Our target was an addiction module antidote protein of the HigA family, from Bacteroidales, or possibly one domain of it: MNELTAYIPTHPGAVIKEELEYRQISQKKFAELVSMPYSMLNEILNGKRPVSAEFALSVEAALGISADLLGRMQTRYNFTLARKDQKTLARLDAIRNICASLL

Our starting binder was this nanobody of 125 residues: DVQLVESGGGLVQPGGSLRLSCAASGRTFSIAAMGWFRQAPGKAREFVVAIRKNRGPYDAVSLEGRFTISRDNAKNTVYLQINSLRPEDTAVYYCASVTSESFAAVTSPSGIDYWGQGTLVTVSS

The site was largely helical. The target presented a polar stretch, with E18, E19, Y22 and R23, alongside a hydrophobic patch that included V15, I65, L69 and M73. We numbered each chain sequentially, without an antibody scheme. All the structures and outcomes here came from computation, with nothing measured by experiment.

At the outset, the binder's CDR3 lay across both surfaces. Its S100, E101 and S102 met target Y22, while S102 and the F103 backbone hydrogen-bonded to target E19. Binder F103, A104 and T107 rested against the hydrophobic patch, joined by framework residues F47, V61 and L63. From CDR2, R52 formed a salt bridge with target E18. Each new design was made from the best one so far, which we called the parent.

We began with A33Y and G56T, which together seemed strongly favorable to predicted binding. In CDR1, A33 had made no lasting contact, whereas tyrosine reached far enough to hydrogen-bond to target E18, whose carboxylate is a good acceptor. Position 56, in CDR2, stayed clear of the target. The pose also shifted: framework R19 and S70 picked up target E3, and S70 met target T5, while binder S100 lost its hydrogen bond to target Y22 and E101 loosened against that ring. Y33 was the likelier contributor, though it was not tested alone. This design became the parent.

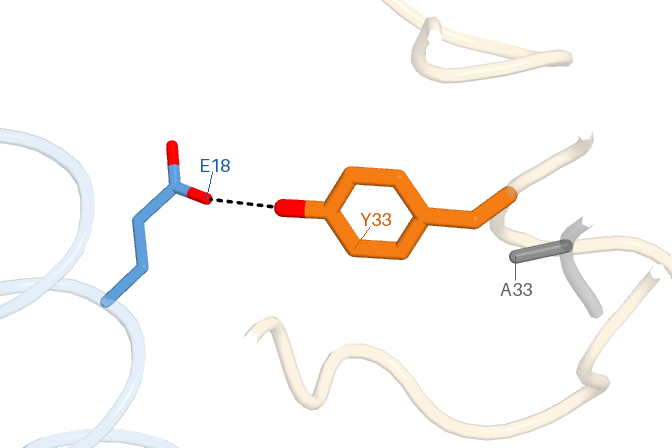
A33Y is shown beside target E18, with the old side chain in gray, the new one in orange and the target's residues in blue. In every panel, a dashed line is a polar contact in that particular model; the text goes by what most predictions agree on, which may be fewer bonds.

When K53I and E101R were introduced into the parent, predicted binding held steady. Position 53, in CDR2, had no regular contact as either residue. At 101, arginine only grazed target E18 and Y22, just as glutamate had. A positive charge near E18 might have looked attractive, but no salt bridge formed, and we kept the parent.

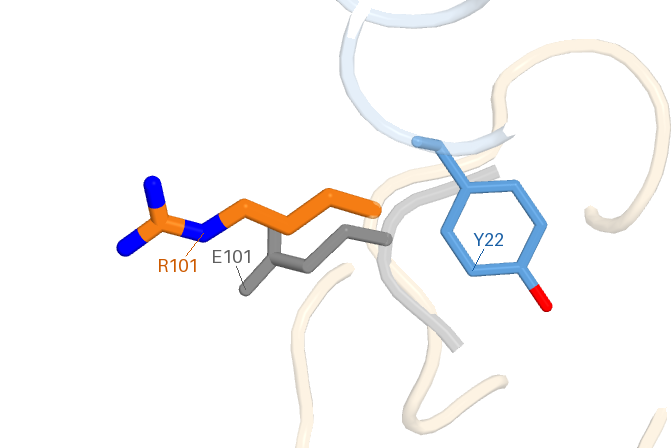
E101R is shown with target Y22.

The binder with N54K, T99N and E101R was expected to bind about as tightly as the parent. Neither position 54 in CDR2 nor 99 in CDR3 engaged the target before or after, and R101 again merely brushed target E18 and Y22. The charge at 101 apparently mattered little, and none of these substitutions was kept.

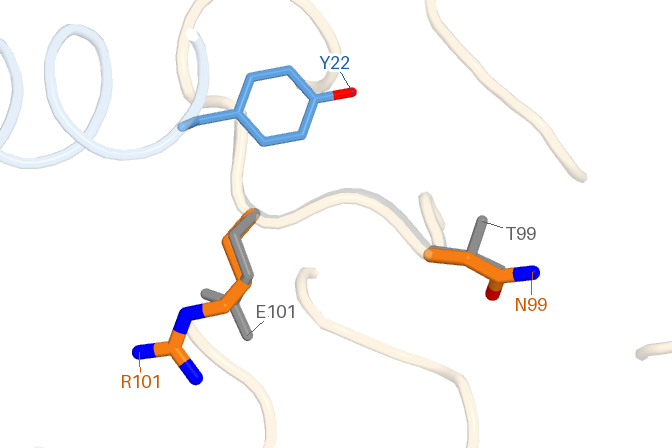
E101R and T99N are shown with target Y22.

Next came S100G with A104E, a large predicted regression from the parent. Binder S100 had rested against target Y22, and the A104 backbone had hydrogen-bonded to target E19. The new design could not be placed on the target with confidence, so we had no new contacts to read. Glycine may have loosened the loop, or glutamate may have been repelled by E19. The parent stayed.

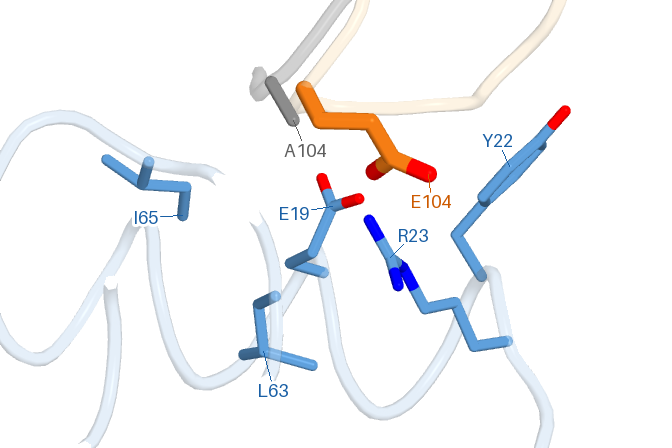
A104E is shown near target E19, Y22, R23 and I65, with the variant laid onto the parent's pose.

Placing F29D, K53I and E101P in the parent appeared favorable to binding in the model. Positions 29, in CDR1, and 53 remained away from the target, but proline at 101 settled against target E18 and Y22, which glutamate had scarcely reached. Binder Y33 now also leaned on E18, and S100 regained its hydrogen bond to Y22. Proline offers a compact nonpolar ring and restricts the backbone, so it plausibly steadied CDR3 against the helix, although its effect was not isolated. All three substitutions went into the new parent.

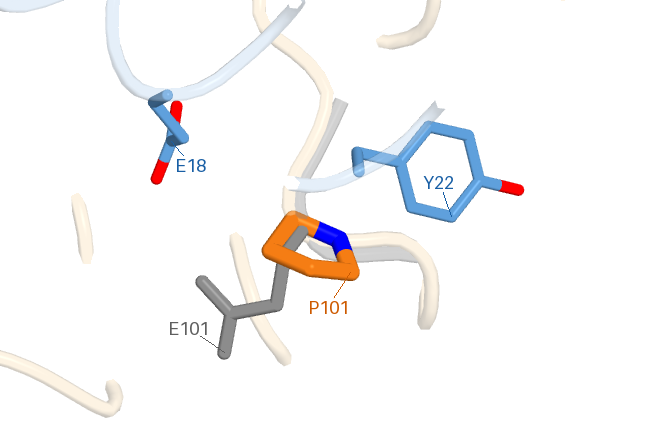
E101P is shown with target E18 and Y22.

With Y58W and S100Y introduced, computed binding stayed about level. In CDR2, Y58 had lain against target T10, while the bulkier tryptophan only skimmed T5 and T10. Tyrosine at 100 still touched target Y22 but lacked serine's hydrogen bond. The larger rings brought no net benefit, and the parent was unchanged.

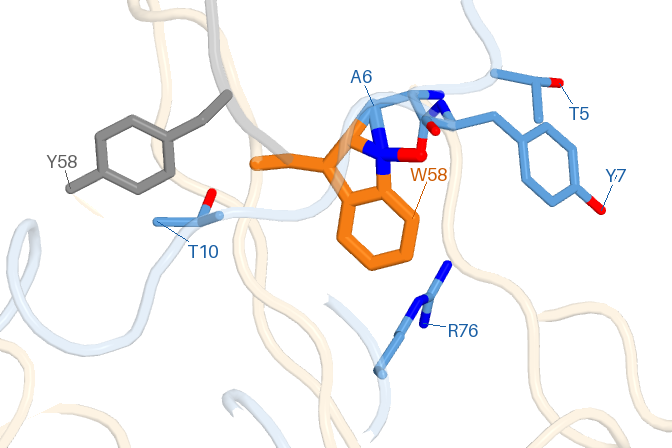
Y58W is shown near target T5, T10 and R76, with the old binder laid onto the new pose.

The design with F103L, A104T and S110T was predicted to bind far less tightly than the parent. Binder F103 had spanned target V15, I65, L69 and M73. Leucine kept the backbone hydrogen bond to target E19, but reached only the V15 and I65 side of that patch. T104 hydrogen-bonded to target E19 and R23 and touched I65, while position 110, also in CDR3, stayed out of contact. Binder Y33 no longer leaned on target E18. The new polar contacts may have been a poor trade for the lost hydrophobic coverage, and we set this design aside.

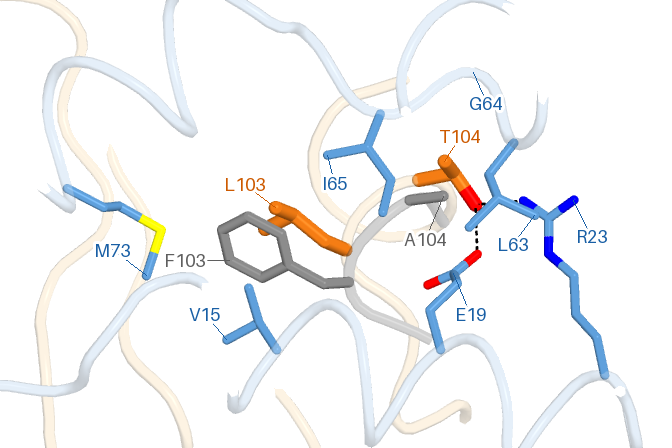
F103L and A104T are shown with target V15, E19, R23, I65 and M73.

Then came S100V on its own, a predicted improvement on the parent. Serine had both touched target Y22 and hydrogen-bonded to it, and valine kept only the packing. Binder Y58 also slipped away from target T10. The hydrogen bond was therefore dispensable, and a small branched hydrocarbon probably suited the aromatic ring better than a hydroxyl that water could satisfy just as well. This design became the parent.

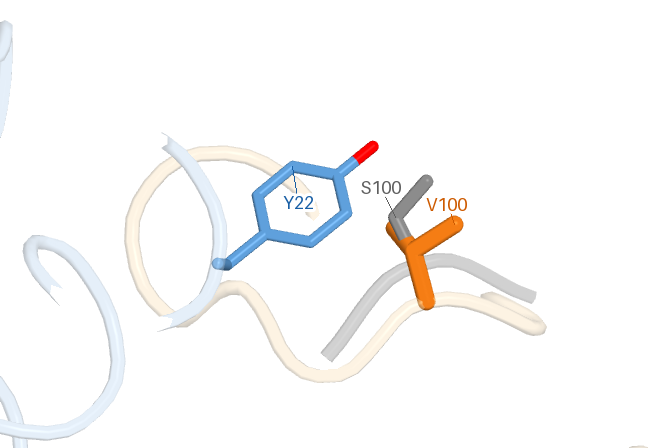
S100V is shown with target Y22.

The pair R52H and F103E seemed, by prediction, strongly unfavorable to binding. Binder R52 had lain against target E18 and formed a salt bridge with it, while F103 had covered the hydrophobic patch. No reliable pose emerged. Histidine is shorter than arginine and mostly neutral, and glutamate would put a charge among nonpolar side chains, so either could have been responsible. We kept the parent.

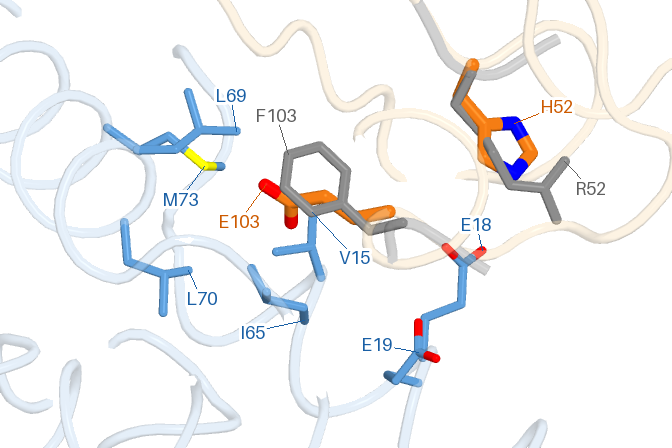
F103E and R52H are shown near target V15, E18, E19, I65, L69 and M73, with the variant laid onto the parent's pose.

When V100R, F103Y and A104K went in, predicted binding declined sharply. Arginine touched target Y22, as valine had. Y103 retained only V15 from the hydrophobic patch, and its backbone bond moved from target E19 to E18. K104 met target G64, but lost alanine's backbone bond to E19 and brought its positive charge close to target R23. A salt bridge from binder R55 to target E18 disappeared too. Repulsion and poorer packing both plausibly contributed, and nothing was carried forward.

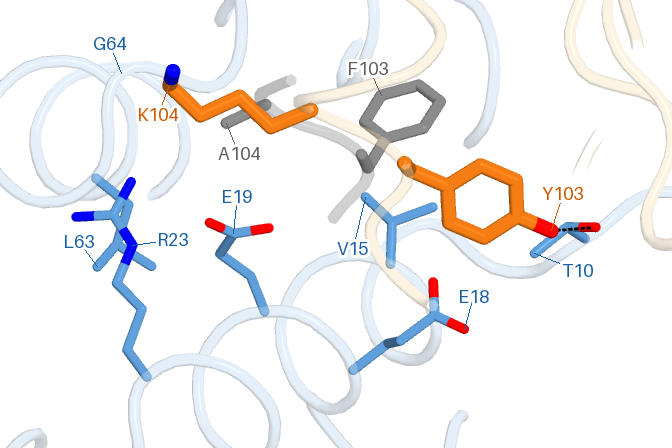
F103Y and A104K are shown with target V15, E18, E19, R23 and G64.

The binder with Y33D and F103Y was expected to bind much more weakly than the parent. Aspartate at 33 lost tyrosine's hydrogen bond and packing with target E18, as one might expect of a short acid facing another acid. The pose changed, and Y103 left the hydrophobic patch altogether, making only a backbone bond to E18. Its added hydroxyl may have been hard to accommodate in those nonpolar surroundings. The parent stood.

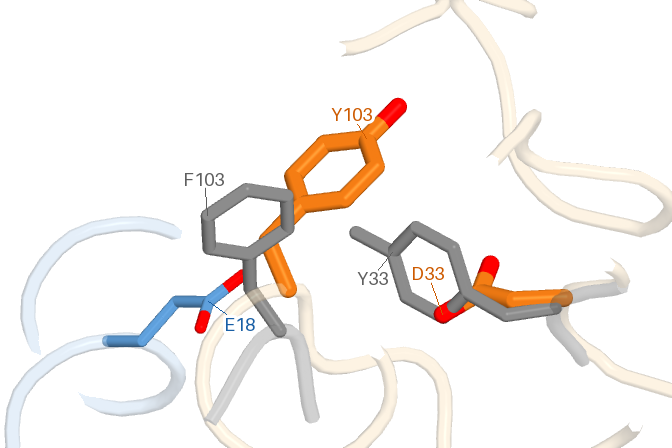
F103Y and Y33D are shown with target E18, with the old binder laid onto the new pose.

R52S with S102G amounted to a large step back from the parent in the predictions. The substitutions removed the arginine that paired with target E18, and the serine side chain that hydrogen-bonded to target E19 and touched Y22. The model found no dependable pose. Losing partners for both glutamates was a plausible cause, though we could not divide the blame, and neither substitution was kept.

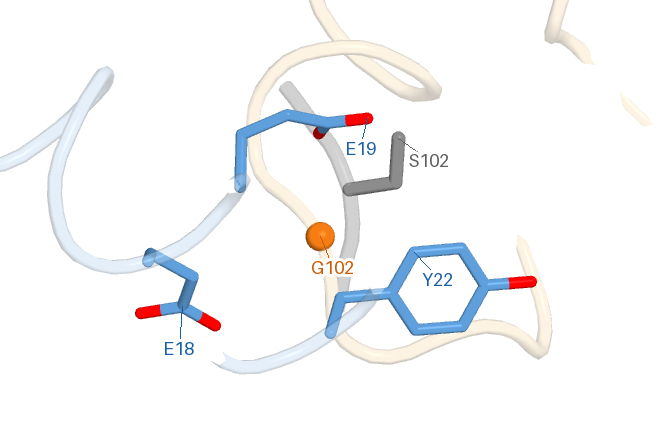
S102G is shown with target E18, E19 and Y22.

Together, Y33F, S102P and F103L appeared highly unfavorable to modelled binding. Without the hydroxyl, F33 could not hydrogen-bond to target E18 and hardly reached it. P102 still touched target Y22 but lost serine's bond to E19, and L103 contacted only target V15. Nearby, binder V100 came off Y22, P101 came off E18, and A104 exchanged its backbone bond to E19 for contact with target I65. Much of CDR3's hold seemed to have loosened, so we stayed with the parent.

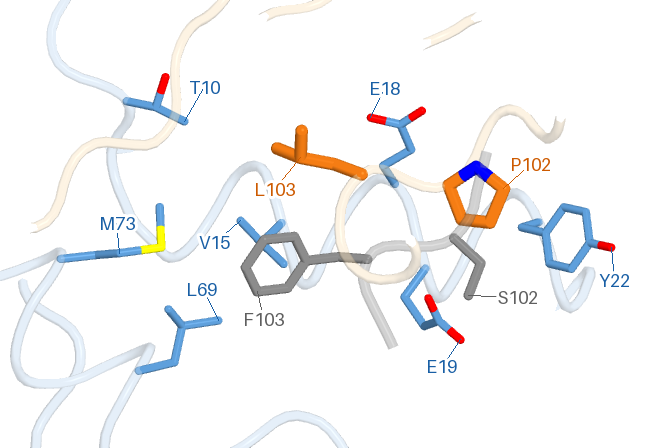
F103L and S102P are shown with target V15, E18, E19, Y22, L69 and M73.

When T107W alone was introduced, computed binding fell steeply. Threonine had rested on target L69, and tryptophan kept that contact while extending over G64, I65 and S66. The contacts did not explain the loss, though the large ring may have crowded this edge of the site. Touching more of the target was not enough, and we retained threonine.

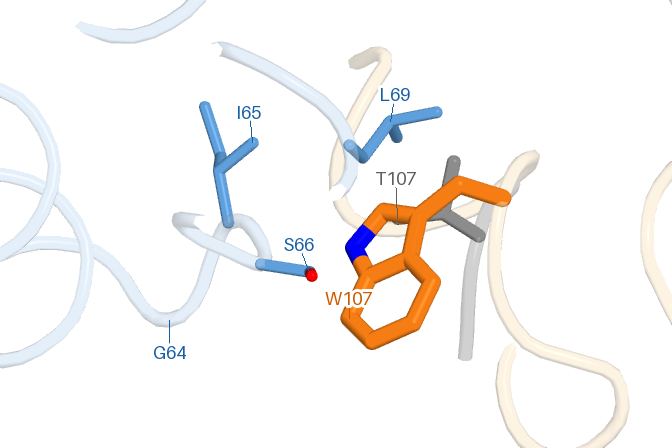
T107W is shown with target G64, I65, S66 and L69.

The design with Y33L, P101I and S102K was predicted to bind far more weakly than the parent. In the parent, Y33 had hydrogen-bonded to target E18, P101 had fitted against E18 and Y22, and S102 had bonded to E19. The variant had no trustworthy pose. Losing both hydroxyls and proline's rigidity may have outweighed any attraction between lysine and the glutamates. The parent remained.

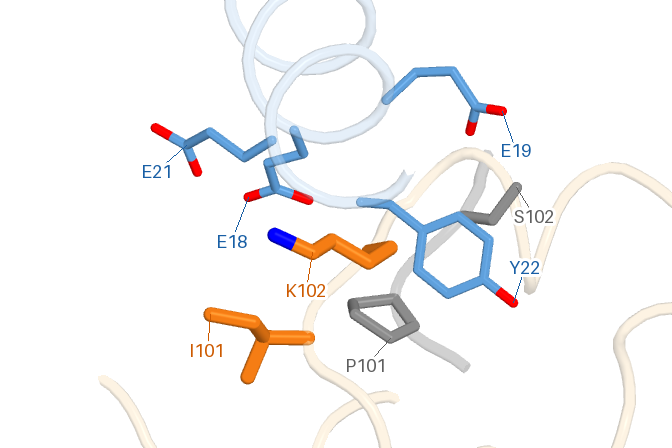
S102K and P101I are shown with target E18, E19, E21 and Y22.

The combination of R52I, Y58R and F103Y was a major predicted regression from the parent. Isoleucine at 52 could not form arginine's salt bridge and only grazed target E18. R58 met target I8, where tyrosine had skimmed T5 and T10. Y103 kept the backbone bond to target E19 and touched V15 and E18, but lost I65, L69 and M73. Binder Y33 and P101 also stopped packing against E18. Both the polar and hydrophobic parts of the interface seemed to suffer, and we kept the parent.

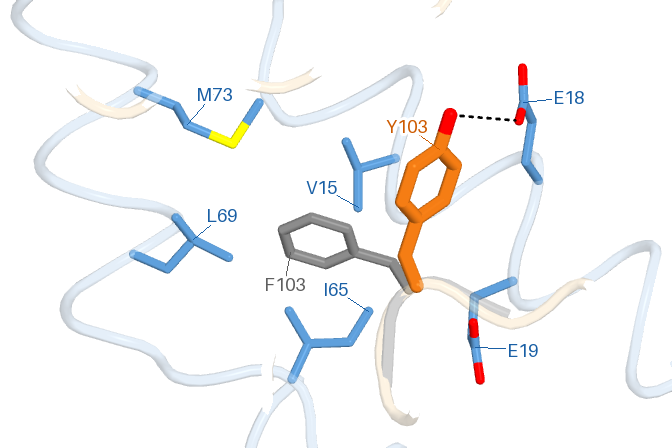
F103Y is shown with target V15, E18, E19, I65, L69 and M73.

The single substitution R55K seemed inconsequential for predicted binding. At this CDR2 position, lysine formed a salt bridge with target E18 just as arginine had, suggesting that either long, positive side chain would serve. The parent kept its arginine.

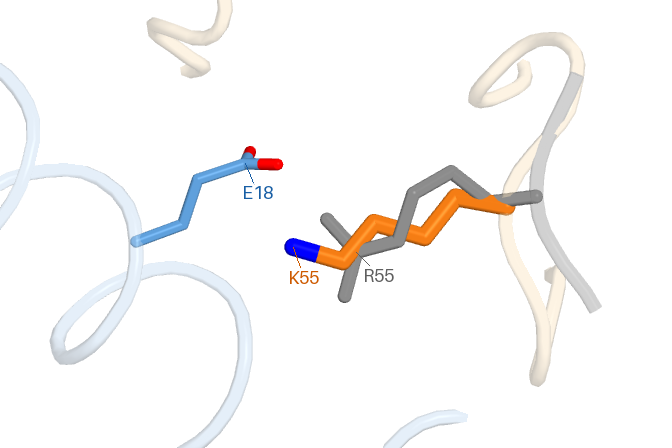
R55K is shown with target E18.

The best design overall was thus the one made by S100V, carrying F29D, A33Y, K53I, G56T, E101P and S100V. Its interface was modelled with confidence, and it was predicted to bind far better than the starting nanobody. Its sequence was: DVQLVESGGGLVQPGGSLRLSCAASGRTDSIAYMGWFRQAPGKAREFVVAIRINRTPYDAVSLEGRFTISRDNAKNTVYLQINSLRPEDTAVYYCASVTVPSFAAVTSPSGIDYWGQGTLVTVSS

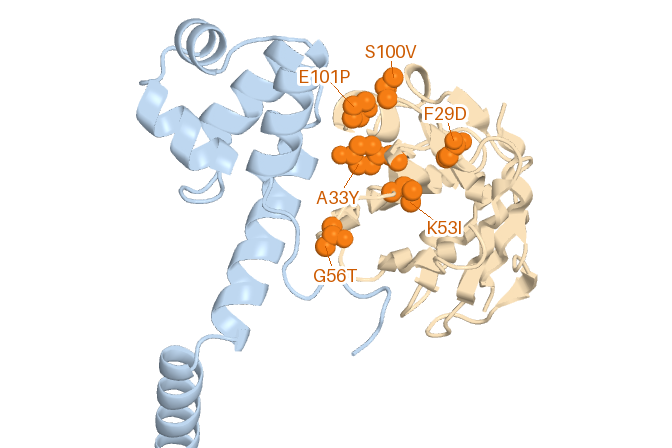
The whole final complex is shown, with the target in pale blue, the binder in pale orange and the side chains that differ from the start as orange spheres.

So what did this target want? The predictions favored hydrogen-bond donors and positive charges around its E18: tyrosine at binder position 33, arginine at 52, and arginine or lysine at 55. Target E19 was held by the binder's S102 and the backbones of F103 and A104. Against target Y22, the predictions favored compact nonpolar side chains, valine at 100 and proline at 101.

For the hydrophobic patch of target V15, I65, L69 and M73, they favored phenylalanine at 103, supported by framework F47 and V61 and a small residue, threonine, at 107. Every design that replaced Y33, R52, S102, F103 or A104 fared far worse, although each carried other substitutions too, so the case for any one position remained an inference. The predictions argued against tryptophan at 107, a charge at 104, a smaller or more polar side chain at 103, and removing the partners of the target's two glutamates.